Researcher: The target is a response regulator receiver domain-containing protein from Paraburkholderia.

Target sequence: MTMTHTMPAIRVLLVDDNADATAALGTLLELEGHEVKRAQSGPDALSIVESFTPDVALIDITMPGMDGIELAQLLRLRAQCSQTKLVALTGYTDAASRFQTDERVFDCHLTKPLSLDDLADVMRRS

Starting minibinder sequence: PSEAELDARDSRGLTVETAMEFVLEVRRMVEETGGNVSEAALQRFLRRFRRRHGLSDAQARYMARLARRAIRRFRRELAQ

A model of the two together, with the target as the first chain:
Amino acid sequence: MTMTHTMPAIRVLLVDDNADATAALGTLLELEGHEVKRAQSGPDALSIVESFTPDVALIDITMPGMDGIELAQLLRLRAQCSQTKLVALTGYTDAASRFQTDERVFDCHLTKPLSLDDLADVMRRS
Amino acid sequence: PSEAELDARDSRGLTVETAMEFVLEVRRMVEETGGNVSEAALQRFLRRFRRRHGLSDAQARYMARLARRAIRRFRRELAQ
């Protein structure tokens, strides 16, 4: 019997309409051993999840040009994403202004600036 | 302990922003050298970055491991 003690790689969907931010964070997550798919819009994310079942979806809702809340609602309804942890990445003031609706849709929120500890905690599926 | 376990322990206290800044700077170094990053250049970069952000010994060890993974990845990207 082989004992396994390695951190399990997980599948991450990263959604943010800022291409530079998704590239940098996506690369960091890949260097940490995760499989990452990046989406720059809600329709892009919905297309990706047709063939990629994320363990965690990180949805940056701080950008005004993306309806991350609507995306999260649509993902919540998808059977293939029933096990997906929906995580909102929020700015300081945005979290305060929409917390009640966002709380019901998202499993948790991370407020910028993010720590690697907090990110690792949300990546853990326990 | 696995590399992933060491990374989890050694990265405590770092922000995602600092780690992203680091990865982008490694990418630039790889691009500017055409993938020919000498050990001396890497060590100088790691020392400057550590000093700039006040990294602990553990955090510096994490950054060194992260840099080597990042260099391998970015070399592949240059080669296409």

Modeller: Every structure and outcome here comes from computational prediction, not measurement.

Researcher: The first candidate changes the binder's S to T at position 38 and R to H at position 73. What happens?

Modeller: It ranks about the same, so the start remains the running best. Loop position 38 has no stable target contact either way. In helix 4, H73 loses the arginine's salt bridge to target E30 but still touches target L31, so that bridge seems dispensable here.

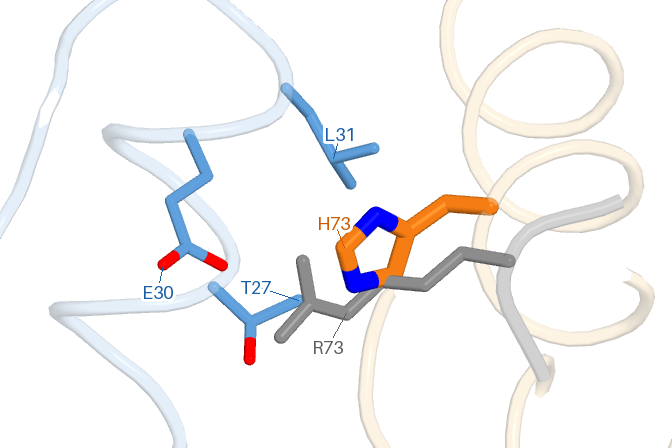
R to H at position 73 beside target T27, E30 and L31, with the old side chain gray, the new one orange and target residues blue. Throughout, dashed lines are the polar contacts of just the one model drawn; some don't hold up in repeat predictions, and the text doesn't count them.

Researcher: What about V to T at position 16 with A to L at position 19?

Modeller: That is a large predicted loss. In helix 2, V16 nestles against target L114, L116 and L119, whereas the more polar threonine keeps only L114, including their backbone hydrogen bond. L19 touches target L28 and L116 as alanine did, but binder L14 and V23 lose hydrophobic contacts, which suggests crowding.

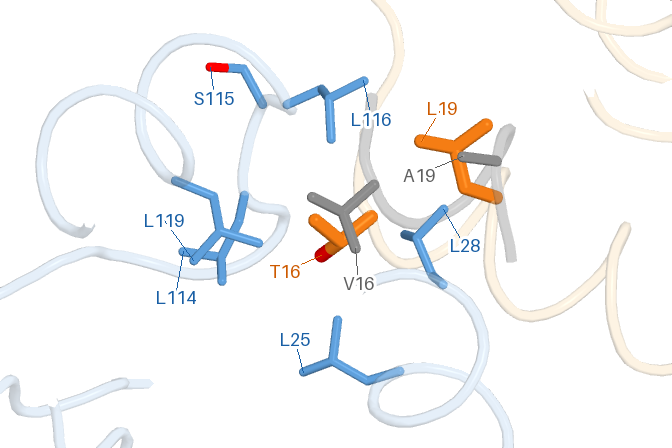
V to T at position 16 and A to L at position 19, with target L28, L114, L116 and L119.

Researcher: And E to Q at position 5 with R to K at position 12?

Modeller: Predicted binding is essentially unchanged. In helix 1, E5 only grazes target H5, and glutamine makes no lasting contact. Loop residue R12 rests against target D117, which lysine hardly reaches, though it keeps the positive charge. Neither replacement is retained.

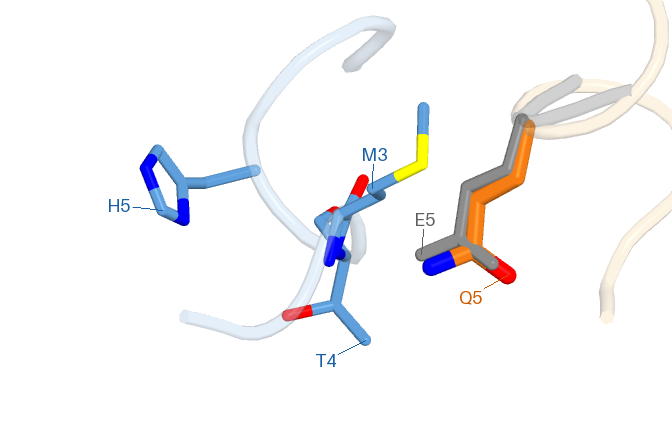
E to Q at position 5 near target M3, T4 and H5.

Researcher: How does D to Q at position 7 fare with R to K at position 69?

Modeller: It ranks level with the start, which stays. Q7 removes a negative charge from helix 1 near target E32. In helix 4, K69 still lies against target L31 but loses the hydrogen bond to its backbone. These effects may be small or may cancel.

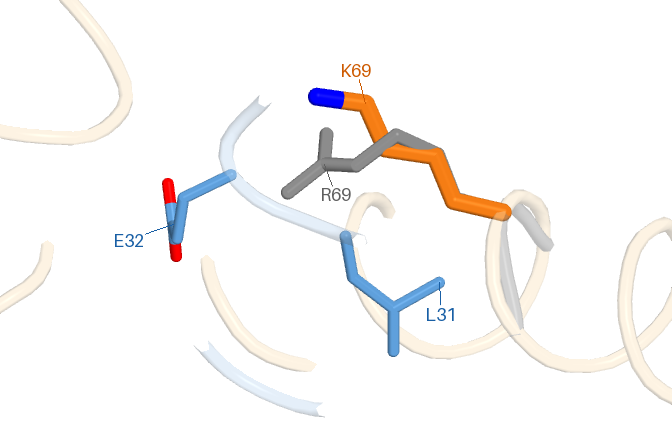
R to K at position 69 beside target L31 and E32.

Researcher: What comes of G to R at position 13 and V to M at position 16?

Modeller: The candidate is predicted to bind far worse. Loop residue G13 makes a backbone hydrogen bond to target D117, which arginine loses. M16 keeps valine's partners and adds target L25, L28 and S115, while binder R12 forms new backbone bonds and V23 leaves target L31. The extra contacts may reflect a distorted fit.

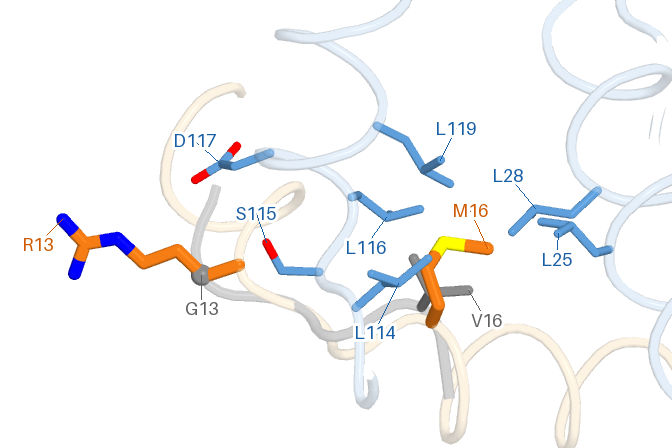
V to M at position 16 and G to R at position 13, with target L25, L28, L114, L116 and D117.

Researcher: Suppose we take D to S at position 7 with A to L at position 19?

Modeller: That is expected to reduce affinity. S7 has no regular target partner. L19 again meets target L28 and L116, and binder L14 again stops packing against L116, although binder E17 gains contacts with target P113 and L114. The repetition suggests that leucine displaces its neighbour.

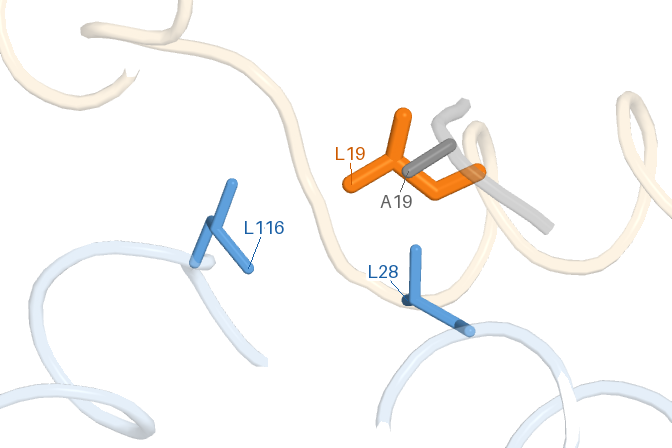
A to L at position 19 beside target L28 and L116.

Researcher: What about A to Y at position 19 and Y to N at position 62?

Modeller: It ranks far worse. Originally A19 touches target L28 and L116, while Y62 in helix 4 contacts L116 and hydrogen-bonds to target E32. This candidate cannot be placed reliably on the target, so its new contacts are unknown. A ring may be too bulky at 19.

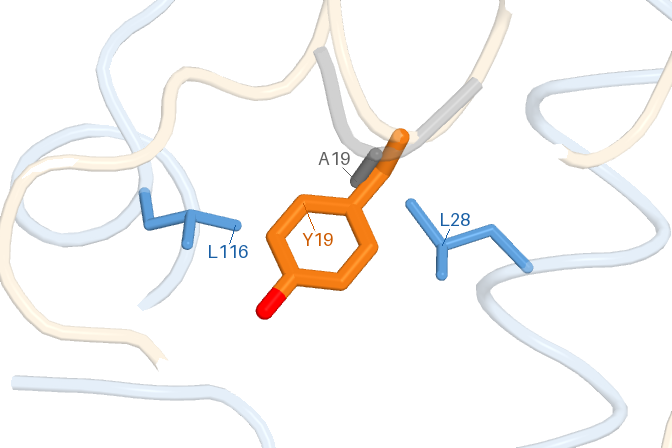
A to Y at position 19 with target L28 and L116.

Researcher: And R to Y at position 69 with R to K at position 73?

Modeller: The pair gives a predicted loss. Y69 spreads across target T27, E30 and L31 but lacks arginine's hydrogen bond to the L31 backbone. K73 keeps the E30 salt bridge while trading L31 for T27. Binder V23 and A70 also leave L31, and binder R27 gains a salt bridge to target D20, suggesting a shift to a less favorable seating.

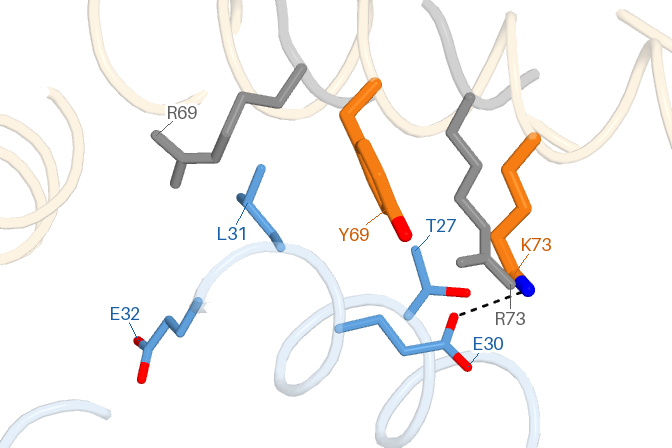
R to Y at position 69 and R to K at position 73, with target T27, E30, L31 and E32.

Researcher: How about E to L at position 5 with R to D at position 73?

Modeller: It is predicted to bind worse. L5 merely brushes target H5 and T6. D73 keeps target L31 but loses the salt bridge, and its negative charge may repel target E30. Binder V16 and M20 also lose target L116 and L25, respectively.

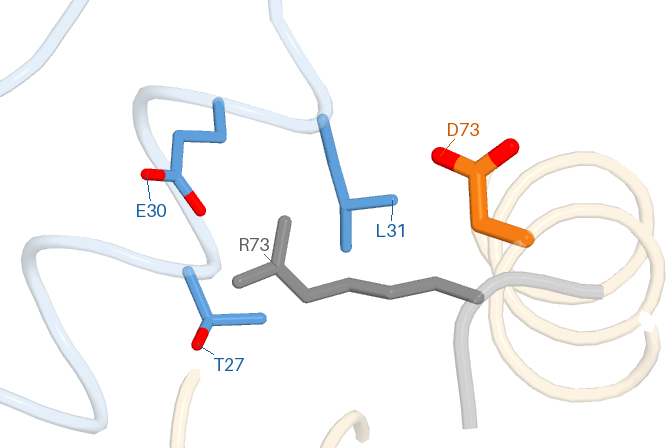
R to D at position 73 near target T27, E30 and L31.

Researcher: What follows from E to D at position 5 and A to R at position 19?

Modeller: A large predicted loss, with no trustworthy bound arrangement to inspect. E5 hardly contacts the target to begin with, whereas A19 sits against target L28 and L116. A long, charged arginine plausibly fits badly between those leucines.

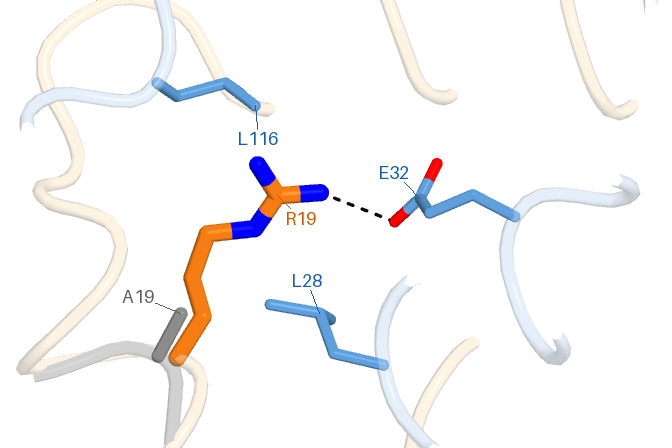
A to R at position 19 with target L28, E32 and L116.

Researcher: And A to I at position 4 with R to I at position 73?

Modeller: This candidate ranks worse. In helix 1, I4 reaches target M7, where alanine had no consistent contact. I73 keeps target L31 and loses E30. Histidine lost E30 too without an evident penalty, so the missing salt bridge does not fully explain this result.

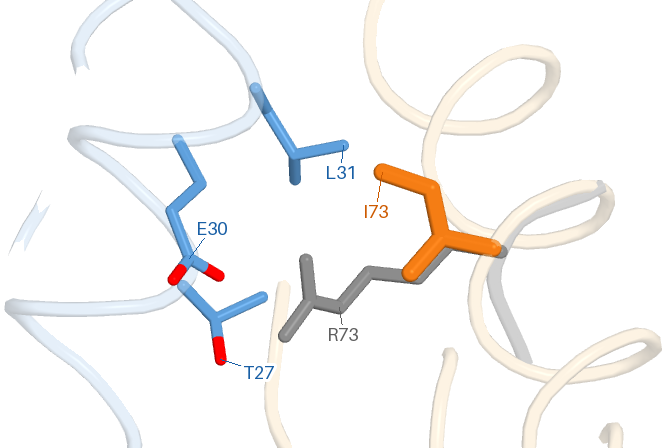
R to I at position 73 beside target T27, E30 and L31.

Researcher: What does M to V at position 20 do alongside Y to K at position 62?

Modeller: Together they are expected to reduce affinity sharply. In helix 2, M20 spans target A24 and L25, but the shorter valine reaches only A24. K62 gives up tyrosine's contacts with target E32 and L116. Both cover less hydrophobic surface, and either could be responsible.

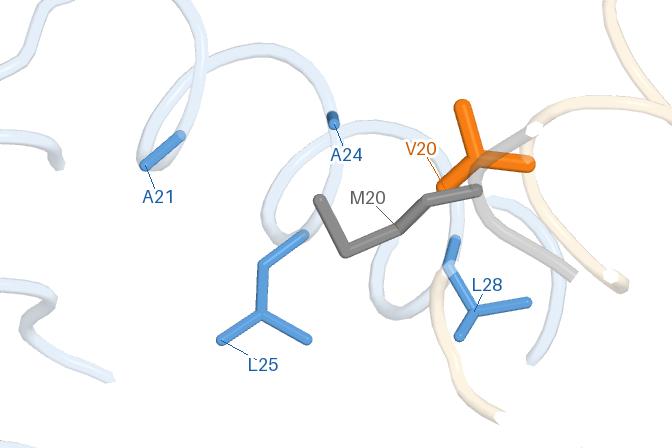
M to V at position 20 with target A21, A24, L25 and L28.

Researcher: What about S to F at position 11 with S to T at position 38?

Modeller: It is predicted to bind better and becomes the running best, carrying both replacements. In helix 1, S11 only skims target L116 and D117, while phenylalanine settles against the nonpolar L116 and A120. Position 38 still has no stable contact, and T38 appeared earlier in a neutral candidate, so F11 is the likelier contributor.

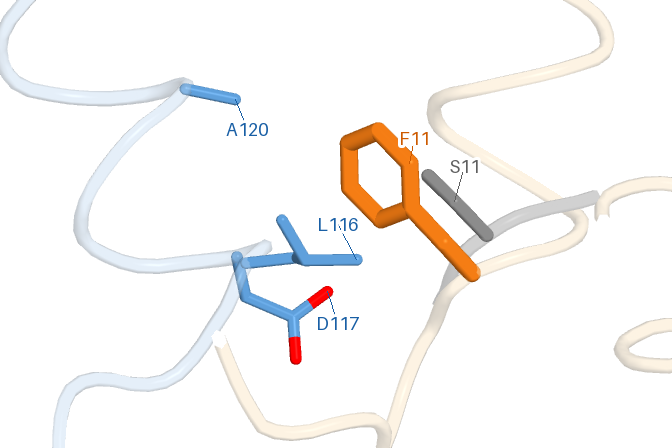
S to F at position 11 beside target L116, D117 and A120.

Researcher: From there, what about F to G at position 11 and R to H at position 73?

Modeller: That ranks worse than the running best. Glycine loses the ring's contact with target A120 and scarcely reaches L116. H73 loses the salt bridge to target E30, and binder A70 leaves target L31. Since H73 was tolerated before, removing the ring may be the greater cost.

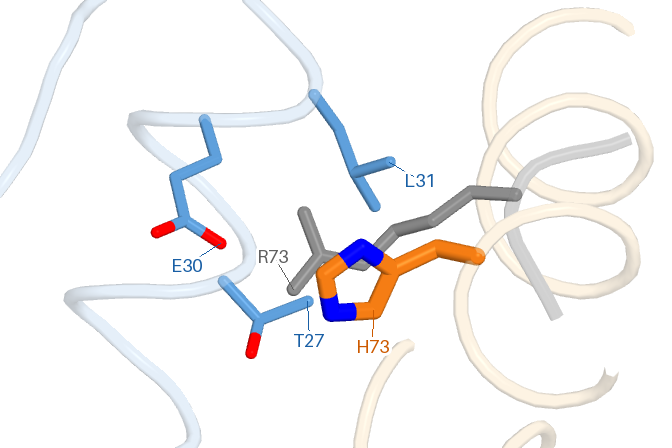
R to H at position 73 with target T27, E30 and L31.

Researcher: And F to G at position 11 with A to L at position 70?

Modeller: This is a predicted gain, making a new running best with G11, T38 and L70. G11 again gives up the ring's contacts. In helix 4, L70 meets target L31 as alanine did, perhaps covering it more fully. Binder V23 moves from target L31 to A24 and L28, and binder E17 gains target P113, while binder G13 and A19 lose their links to target D117 and L116, respectively. Comparison with the preceding candidate points to L70, though it is not isolated.

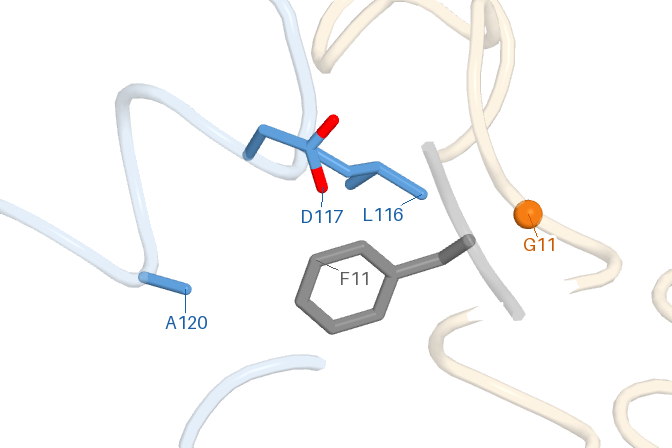
F to G at position 11 near target L116, D117 and A120.

Researcher: How does A to Q at position 19 fare with Y to W at position 62?

Modeller: It is predicted to bind far worse. Q19 adds target L116 to alanine's L28 contact, but brings a polar amide among leucines. W62 loses tyrosine's hold on L116, and binder L14 loses both its packing and its backbone bond there. The larger side chains may force the loop away.

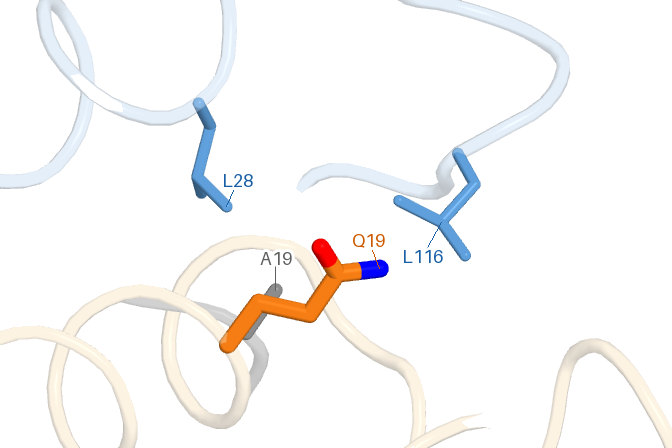
A to Q at position 19 beside target L28 and L116.

Researcher: What about L to F at position 14 with L to R at position 66?

Modeller: The predicted loss is large. In the loop, F14 still touches target L116 but lacks leucine's backbone hydrogen bond. In helix 4, L66 lies against target L28, whereas arginine only grazes target E32. Losing either the backbone pairing or the hydrophobic contact could matter.

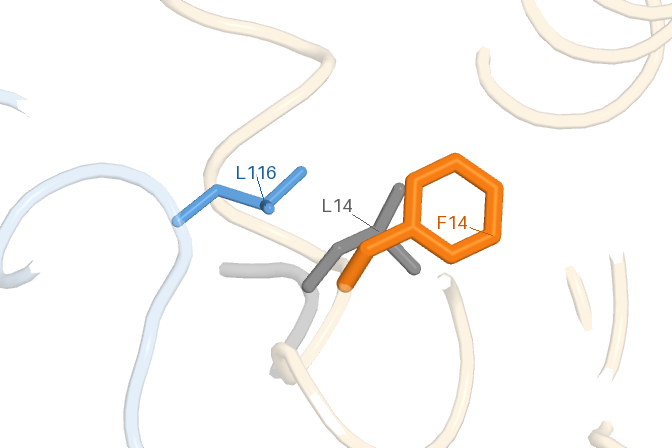
L to F at position 14 beside target L116.

Researcher: And A to F at position 19 with R to N at position 69?

Modeller: It ranks far worse. F19 touches target L28 as alanine did, but binder V23 and L66 both lose that leucine, as though the ring crowds them out. The shorter N69 loses arginine's contact with target L31, and binder R73 no longer lies against target E30.

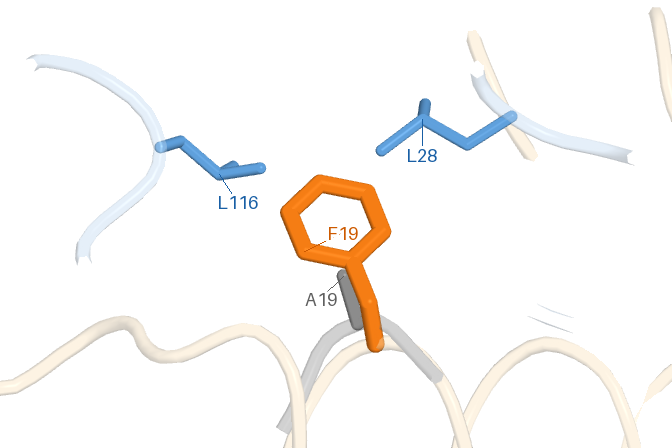
A to F at position 19 with target L28 and L116.

Researcher: Which design is best overall?

Modeller: The one with S to G at position 11, S to T at position 38 and A to L at position 70. It ranks far better than the start, and its interface is predicted with confidence.

Final sequence: PSEAELDARDGRGLTVETAMEFVLEVRRMVEETGGNVTEAALQRFLRRFRRRHGLSDAQARYMARLARRLIRRFRRELAQ

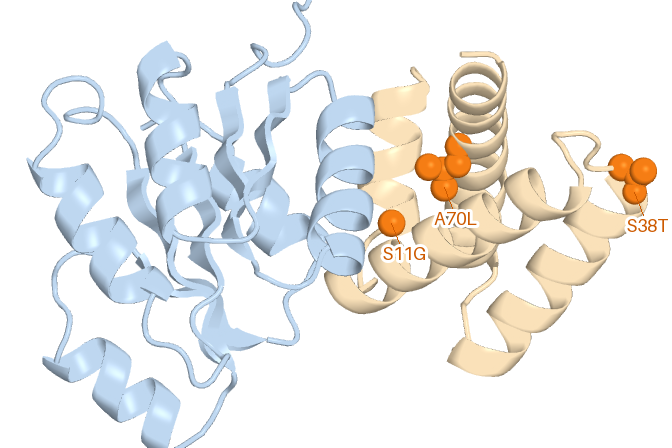
The whole final complex, with the target pale blue, the binder pale orange and side chains that differ from the start as orange spheres.

Researcher: What does this target want from a binder?

Modeller: The predictions favor a closely fitted hydrophobic face anchored by backbone hydrogen bonds, from binder L14 to target L116 and from V16 to target L114. On helix 2, they favor a small A19 against target L28, with nonpolar M20, V23 and L24 around target A24. On helix 4, aromatic Y62 and F74 meet target L116 and T27, while leucines at 66 and 70 cover target L28 and L31. Binder R69 also lies against L31, and R73 pairs with target E30, although histidine is tolerated there in the starting design. Phenylalanine at 11 appears helpful, but the best design does without it.

The predictions most consistently disfavor enlarging position 19: every candidate that does so ranks worse, though each carries a second replacement. With the same caveat, they argue against a polar or longer residue at 16, a ring at 14, a shorter one at 20, replacing Y62, a charge at 66, and aspartate or isoleucine at 73.